The nanobody covers a largely helical face of a BrnT family toxin, where leucines and aromatic side chains lie among acidic residues, bordered by strands and loops. No experiment stands behind this account: the structures and the effects on binding are all computed.

Target: MEYEWDEAKRLSNIEKHRVDLLDALLMFESWVFTELDDRFDYGEARFRSTGMVDGVCYVLIHAERDGRKRLISAWRGGRRDQRKYQAGYARRDQSDER

Starting nanobody: QVQLVESGGGLVQPRGSLRLSCAASGFDLSEYIVSWYRQAPGKEREMVSTIFEKFGITNYSDSVKGRFTISRDNAKNTVYLHMNSLKPEDTAVYYCNAKRGLRSPWGQGTQVTVSS

Predicted complex (target, then binder):
């Protein structure tokens, strides 16, 4: 899996959300809760992953194509995101292959 | 003590080459996303190149693609920036940054000057 991002969008994400896409990327070292991001018709499949990095909850939007994962946007997860993650983590060994 | 030390800067002729080093002590650089940045007089600091082998990341800014190569020596806990085909506009202080979550140590920088 190769990771990529647009540097202008990375800087914009820091300005808007105070989160670096590259910090959020580290969530993939551990179990993540992933769901389809179907808020809009993006013309591609997009995913929303919720994960933990050093005790901090992040939400990361990404797309996958041709063996590449493109990082799009990220922010700190709120209480709702954290509860969703915790619930999914508790059930992870039933369906999660990582 | 966590520390990053850049070295290898200097004065070089146009179309010349330099190799910058970013050596880490007090932590394992392989756990970190390592980037080279540069800052020319009167300009904002800009990203030059990034490496994180764990995730298969090797990235370059458009201004340096094809001329610069980032690499890593795990045994020496060191990341290198091989700079070829240098131009006067590459003149800057070059900084190394290692980043993992909220931990983001910086080196002190090394001056690269490409004569006109």
């Amino acid at each position: 899996m190769e990771y990529e991002w647009d540097e202008a969008k990375r800087l914009s994400n820091i300005e808007k959300h105070r989160v670096d896409l590259l910090d959020a990327l580290l969530m993939f070292e551990s179990w993540v809760f992933t769901e389809l991001d179907d808020r809009f018709d993006y013309g591609e499949a997009r995913f929303r992953s919720t994960g933990m990095v050093d005790g901090v909850c992040y939400v990361l939007i990404h797309a996958e194509r041709d063996g590449r994962k493109r990082l799009i946007s990220a922010w700190r997860g709120g209480r709702r995101d954290q509860r969703k993650y915790q619930a999914g983590y508790a059930r992870r060994d039933q369906s999660d292959e990582r | 003590q966590v520390q990053l030390v850049e070295s290898g800067g200097g004065l070089v002729q146009p179309r010349g080459s330099l190799r910058l080093s970013c050596a880490a002590s007090g932590f394992d650089l392989s756990e970190y996303i390592v980037s080279w940045y540069r800052q020319a007089p009167g300009k904002e600091r800009e990203m030059v190149s990034t490496i994180f082998e764990k995730f298969g990341i090797t990235n370059y800014s458009d201004s340096v693609k094809g001329r610069f190569t980032i690499s890593r020596d795990n045994a020496k806990n060191t990341v290198y920036l091989h700079m070829n085909s240098l131009k006067p506009e590459d003149t800057a202080v070059y900084y190394c940054n290692a980043k993992r979550g909220l931990r983001s140590p910086w080196g002190q920088g090394t001056q690269v000057t490409v004569s006109s």

Numbering runs sequentially along each chain rather than following an antibody scheme. At the start, the binder's CDR2 lies over target Tyr3, Trp5 and the stretch from Leu25 to Glu29. CDR1 meets target Leu22, while the basic residues of CDR3 pair with target Asp20, Asp23, Glu29 and Asp54. The framework reaches target Glu7 and Arg10. Each trial alters the binder and is compared with the parent, the best design up to that point.

Trial 1 is p.Phe52Asn/p.Asn59Leu/p.Gly101Tyr. In CDR2, Phe52 rests on target Leu26 and Asn59 on target Trp5, while Gly101 in CDR3 grazes target Asp23 and Leu26. The calculation strongly disfavors the combination and finds no reliable pose. Putting a polar amide against leucine may be costly, but the three effects cannot be separated.

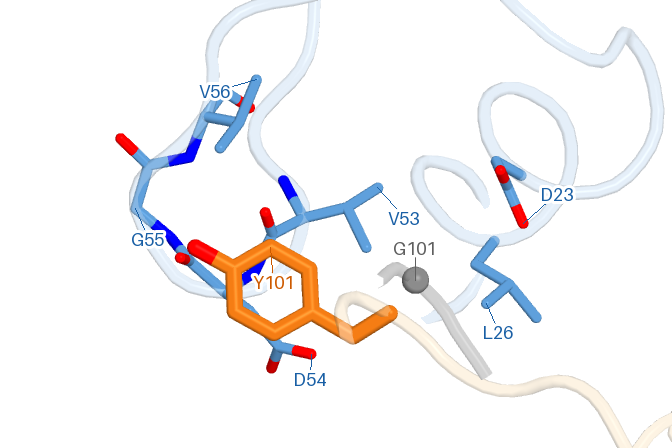
The p.Gly101Tyr variant laid onto the parent's pose near target Asp23, Leu26, Val53 and Asp54, with the old residue gray, the new one orange and the target blue. Only one of the repeated predictions is pictured each time, with dashes for its possible hydrogen bonds; the text follows the consensus of the predictions, so the two can differ.

Trial 2 is p.Ile33Leu/p.Thr50Tyr/p.Ile57Met. Ile33 in CDR1 touches target Leu22; in CDR2, Thr50 contacts target Trp5, and Ile57 both Tyr3 and Trp5. This set is predicted to impair binding severely, and its placement is uncertain. All three original side chains are β-branched, and longer replacements may fit poorly.

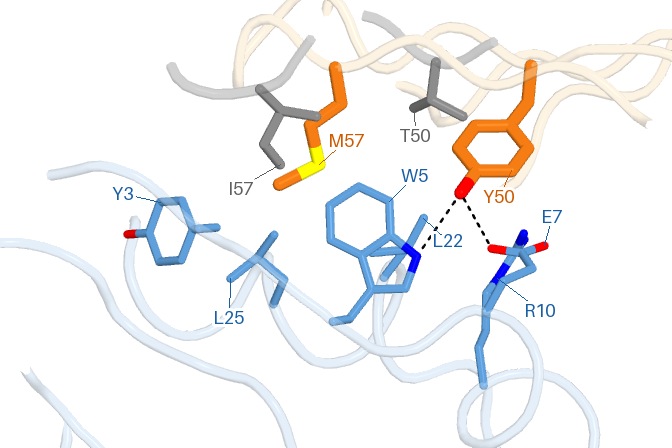
The p.Thr50Tyr/p.Ile57Met sites with target Tyr3, Trp5, Leu22 and Leu25.

Trial 3, p.Ile57Ser/p.Gly101Thr/p.Arg103Tyr, changes the isoleucine on target Tyr3 and Trp5, the glycine near target Leu26, and a CDR3 arginine paired with target Asp54. By the model, the variant is far less likely to bind. No dependable complex emerges, perhaps because nonpolar packing and a salt bridge are given up together.

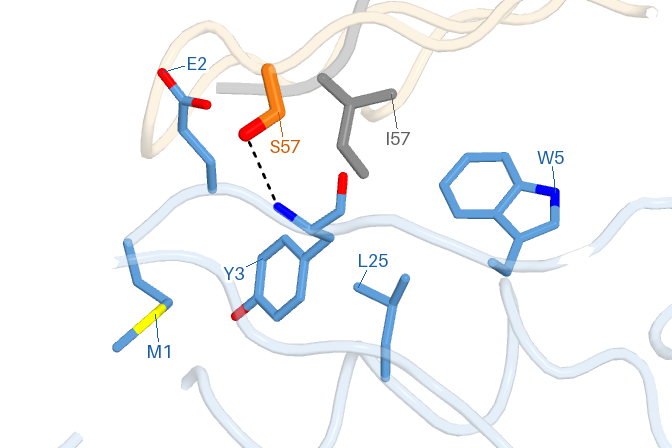
The p.Ile57Ser site beside target Tyr3, Trp5 and Leu25.

Trial 4 makes p.Phe52Ile/p.Asn59Gln/p.Arg100Pro. The first two positions contact target Leu26 and Trp5 respectively, and Arg100 in CDR3 forms a salt bridge with target Glu29. The variant is heavily disfavored by the calculation, with no settled pose. Proline removes a charge and constrains the backbone, a plausible but unisolated cause.

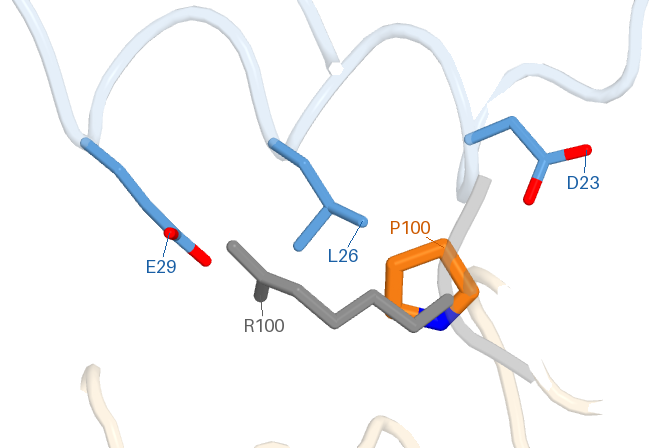
The p.Arg100Pro site near target Asp23, Leu26 and Glu29.

Trial 5 is p.Gly101Leu alone, at the glycine that skims target Asp23 and Leu26. It is predicted to improve binding greatly and becomes the parent. Leu101 packs against target Asp23, Leu26, Val53 and Asp54, and its backbone hydrogen-bonds to Asp23. Elsewhere, binder Ile33 and Phe52 gain contacts, while Met47, Thr50 and Phe55 lose some. Leucine probably fills space that glycine leaves empty. Tyrosine and threonine appeared here only alongside other substitutions, so their own effects are unknown.

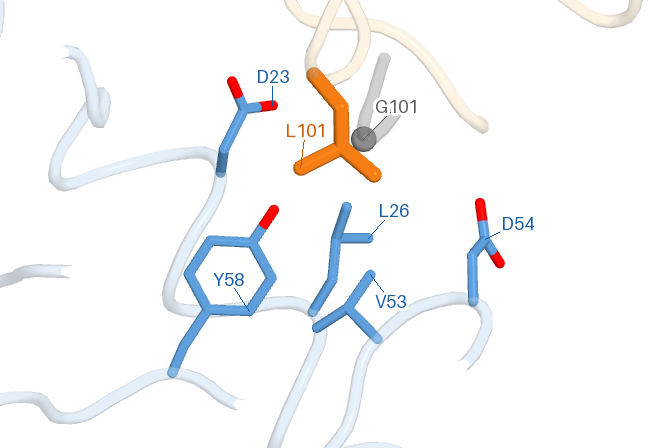
The p.Gly101Leu site among target Asp23, Leu26, Val53, Asp54 and Tyr58.

Trial 6 is p.Phe52Tyr/p.Arg100Val. In this parent, Phe52 lies on target Leu22 and Leu26, and Arg100 touches target Leu26 while pairing with Asp54. Predicted binding is sharply impaired, and the model cannot place the binder with confidence. A hydroxyl among leucines or the missing positive charge could be responsible.

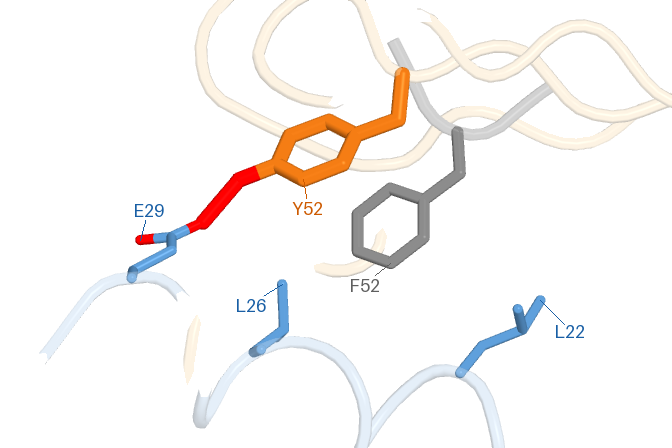
The p.Phe52Tyr site with target Leu22, Leu26 and Glu29.

Trial 7, p.Asn59Phe, replaces the amide resting on target Trp5. The calculation disfavors it. Phe59 still touches Trp5; binder Phe52 loses target Leu22, while binder Arg100 and Arg103 gain salt bridges and Phe55 regains target Phe28. These contacts do not explain the decline, but an aromatic ring beside tryptophan is evidently no automatic gain.

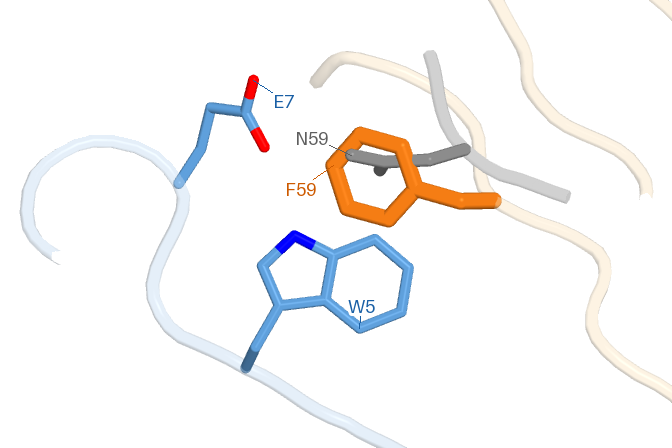
The p.Asn59Phe site next to target Trp5 and Glu7.

Trial 8 is p.Lys54Thr/p.Ile57Leu, both in CDR2. Lys54 lies against target Glu29 and forms a salt bridge with it, and Ile57 sits on target Tyr3 and Trp5. The pair is much less likely to bind, by the model, and yields no trustworthy pose. Either the lost charge or the shifted branch point might matter.

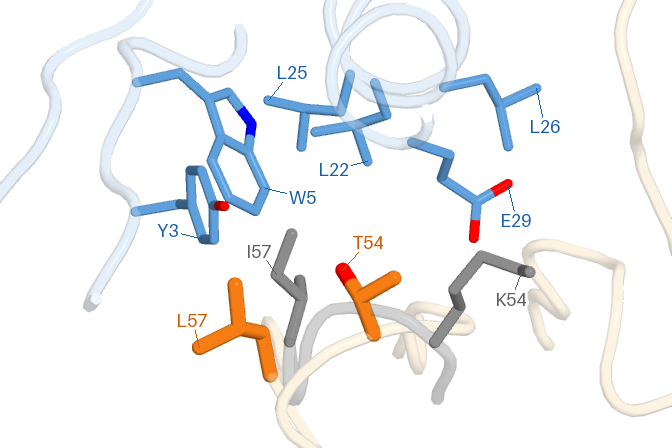
The p.Lys54Thr/p.Ile57Leu variant laid onto the parent's pose, with target Tyr3, Trp5, Leu25 and Glu29.

Trial 9, p.Phe52Ile/p.Phe55Leu, replaces two CDR2 rings, the first on target Leu22 and Leu26, the second on target Tyr3, Leu25 and Leu26. The calculation favors the pair, and both carry forward. Ile52 only brushes target Leu25 and Leu26, whereas Leu55 packs on target Leu25, Phe28 and Glu29. Binder Ile33 reaches target Leu26, Thr50 regains Trp5, and Ile57 meets Leu25. Target Glu29 loses both its salt bridge with binder Lys54 and its unfavorable proximity to binder Glu31. Smaller side chains may let the loops seat better.

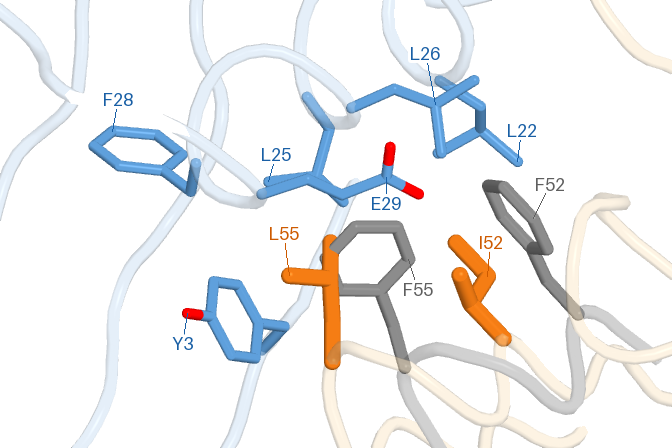
The p.Phe52Ile/p.Phe55Leu sites along target Leu22, Leu25, Leu26, Phe28 and Glu29.

Trial 10 is p.Leu55Arg, at the residue covering target Leu25, Phe28 and Glu29. It is predicted to impair binding greatly, leaving no credible pose. Although Glu29 offers an opposite charge, the site probably needs nonpolar cover for Leu25 and Phe28 more than an ion pair.

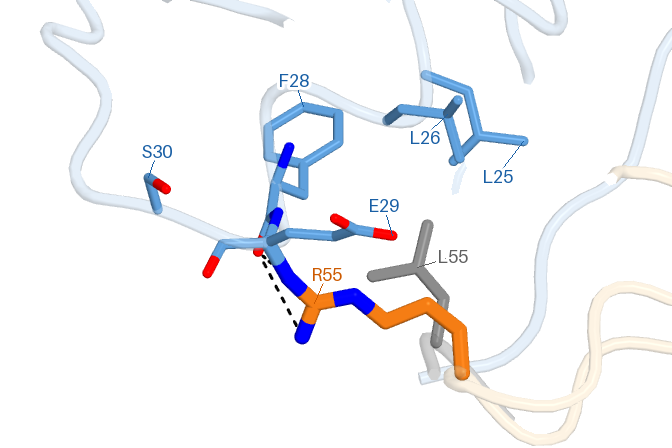
The p.Leu55Arg site near target Leu25, Phe28 and Glu29.

Trial 11 is p.Thr50Leu/p.Leu55Phe/p.Arg100Asn. Thr50 touches target Trp5, Leu55 covers target Leu25, Phe28 and Glu29, and Arg100 rests on target Leu26 while bridging to Glu29 and Asp54. The model makes this variant far less likely to bind. Leu50 keeps Trp5 and Phe55 adds target Tyr3 and Leu26, but Asn100 holds no lasting contact, and binder Leu101 loses its backbone hydrogen bond. Weaker anchoring of CDR3 may outweigh the added packing.

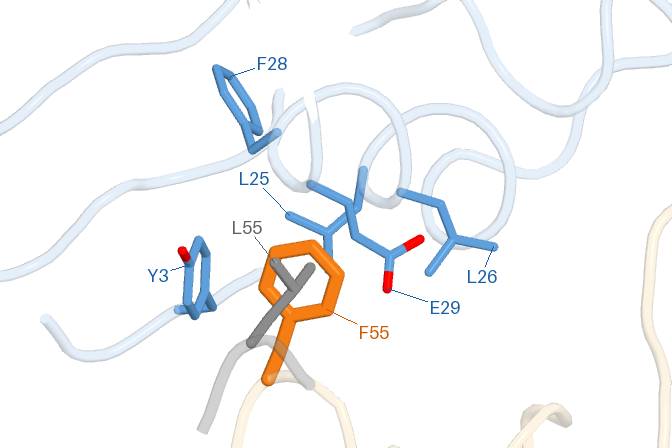
The p.Leu55Phe site with target Tyr3, Leu25, Leu26, Phe28 and Glu29.

Trial 12 combines p.Leu55Gly/p.Asn59Asp/p.Leu101Met. Leu55 sits on the patch around target Phe28, Asn59 on target Trp5, and Leu101 on target Asp23, Val53 and Val56, with its hydrogen bond to Asp23. The calculation strongly disfavors the set, and the binder's position is unresolved. Glycine strips away packing and aspartate brings negative charge to an acidic surface; methionine's share is unknown.

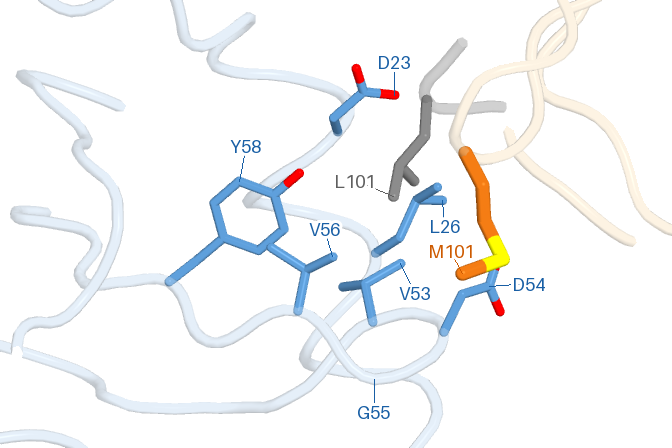
The p.Leu101Met variant laid onto the parent's pose near target Asp23, Val53 and Val56.

Trial 13 is p.Asp28Ile/p.Ile57Val/p.Ser104Asn. Binder Asp28 in CDR1 and Ser104 in CDR3 have no persistent target contacts, and Ile57 now touches target Tyr3 and Leu25. Together they are predicted to improve binding, and all three enter the parent. Val57 packs on target Tyr3 and Trp5, while Ile28 and Asn104 remain out of contact. Valine may fit the aromatic pair better, and removing an acid may ease repulsion from the target, but neither idea is tested alone.

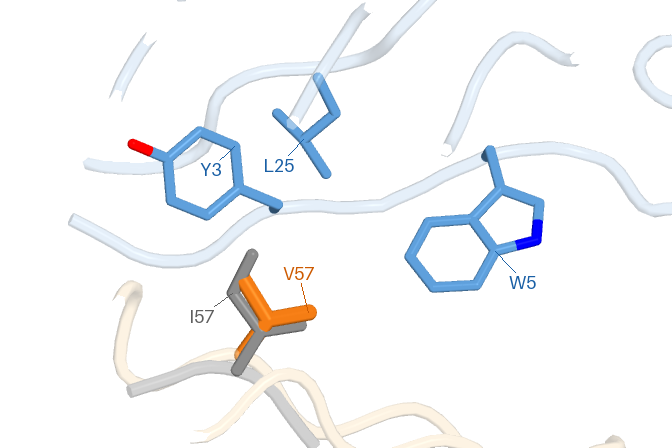
The p.Ile57Val site beside target Tyr3, Trp5 and Leu25.

Trial 14 makes p.Leu55Phe by itself, where leucine contacts target Leu25, Phe28 and Glu29. The variant is less likely to bind, by the model. Phe55 keeps those partners and adds target Tyr3 and Leu26. Binder Ile52 gains target Leu22 and Lys54 pairs with Glu29 again, but Ile33 loses Leu26, as in trial 11. The ring may displace a useful neighbor, so touching more residues need not mean fitting better.

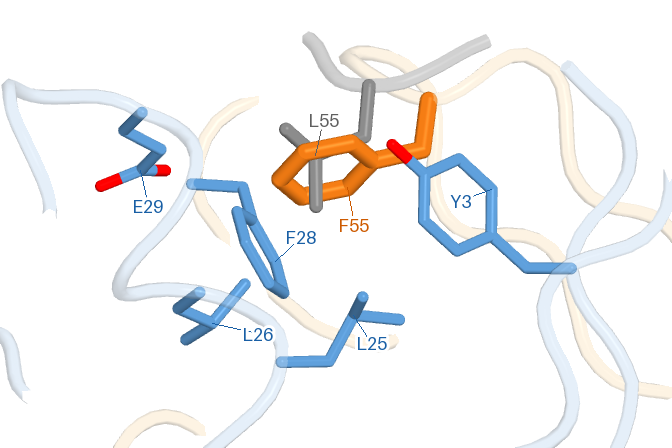
The p.Leu55Phe site among target Tyr3, Leu25, Leu26, Phe28 and Glu29.

Trial 15, p.Thr50Gly/p.Arg100Tyr, alters the threonine on target Trp5 and the arginine spanning target Leu26, Glu29 and Asp54. A large impairment of binding is predicted. Gly50 loses steady contact, and Tyr100 keeps Leu26 but neither salt bridge. Binder Leu101 also loses its hydrogen bond and its packing on target Val56. The resemblance to trial 11 suggests that Arg100 helps position CDR3, although position 50 changes in both.

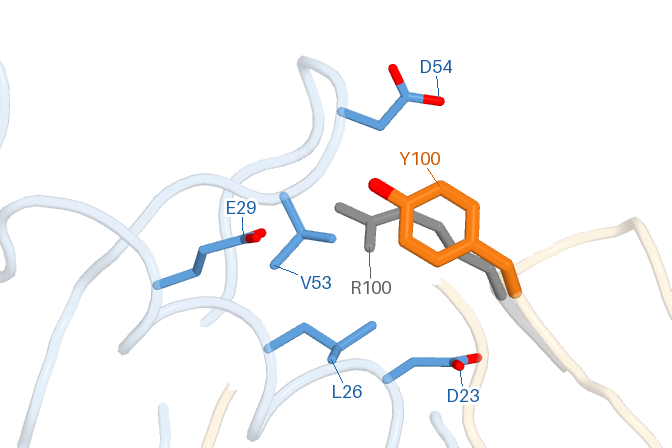
The p.Arg100Tyr site with target Asp23, Leu26, Glu29 and Asp54.

Trial 16 is p.Leu55Asn/p.Val57Ile, involving the leucine on target Leu25, Phe28 and Glu29 and the valine on target Tyr3 and Trp5. The calculation weighs heavily against it. Asn55 leaves Leu25 and only skims Phe28 and Glu29, while Ile57 trades Trp5 for Leu25. Because earlier parents accommodate Ile57, the polar residue at 55 is the likelier main cost.

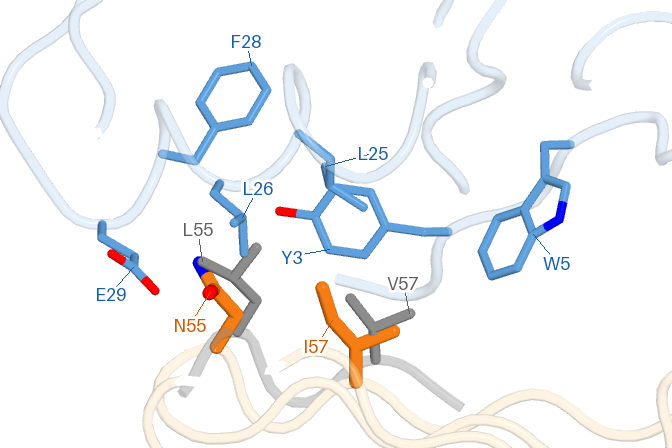
The p.Leu55Asn/p.Val57Ile sites with target Tyr3, Trp5, Leu25, Phe28 and Glu29.

Trial 17 is p.Ile33Leu/p.Thr58Gln/p.Asn59Val. Ile33 packs on target Leu22 and Leu26, Thr58 in CDR2 lightly touches target Tyr3, and Asn59 rests on target Trp5. By the model, binding becomes much less likely. Leu33 retains only Leu22, Gln58 has no stable contact, and Val59 merely grazes Tyr3 and Trp5. Binder Thr50 and Val57 also lose Trp5, and Met47 loses target Glu7. This edge of the interface appears to loosen despite added packing by binder Ile52 and Leu101.

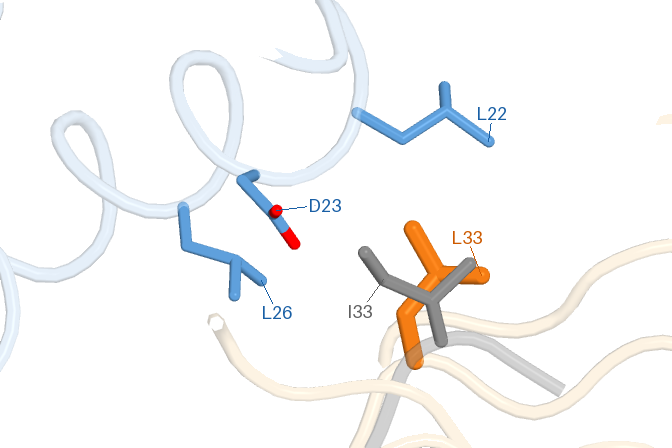
The p.Ile33Leu site near target Leu22, Asp23 and Leu26.

The best design overall comes from trial 13 and carries p.Asp28Ile/p.Phe52Ile/p.Phe55Leu/p.Ile57Val/p.Gly101Leu/p.Ser104Asn. The calculation favors it strongly over the start and models its interface with confidence.

Final nanobody: QVQLVESGGGLVQPRGSLRLSCAASGFILSEYIVSWYRQAPGKEREMVSTIIEKLGVTNYSDSVKGRFTISRDNAKNTVYLHMNSLKPEDTAVYYCNAKRLLRNPWGQGTQVTVSS

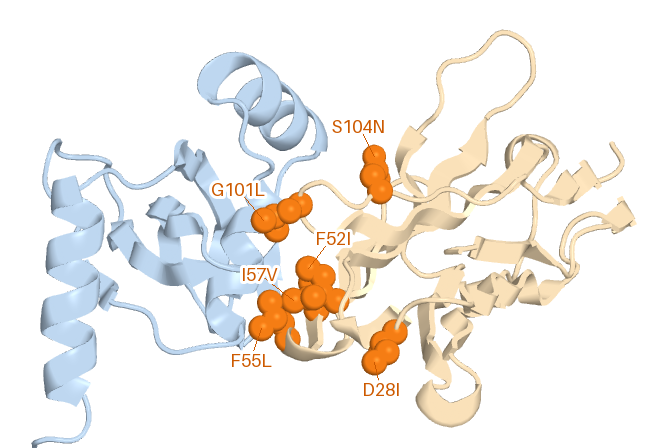
The whole final complex, with the target pale blue, the binder pale orange and side chains that differ from the start as orange spheres.

For this target, the predictions favor moderately sized nonpolar side chains supported by positive charges. The clearest evidence is for binder Leu101, which packs on target Asp23, Val53 and Val56 and hydrogen-bonds to Asp23 through its backbone, and for Leu55 over target Leu25, Phe28 and Glu29. Binder Ile33 covers target Leu22 and Leu26. Compact Thr50, Val57 and Asn59 surround target Trp5, with Val57 also on Tyr3 and framework Met47 on Glu7.

The favored design keeps CDR3 basic: Lys99 pairs with target Asp20 and Asp23, Arg100 with Glu29 and Asp54, and Arg103 with Asp54. Every variant lacking Arg100 is strongly disfavored, though each carries other substitutions. The calculations argue against glycine at binder position 101, phenylalanine at 59, and arginine or phenylalanine in place of Leu55. Less directly, they discourage small or polar residues at 55 and any change that uncovers target Trp5.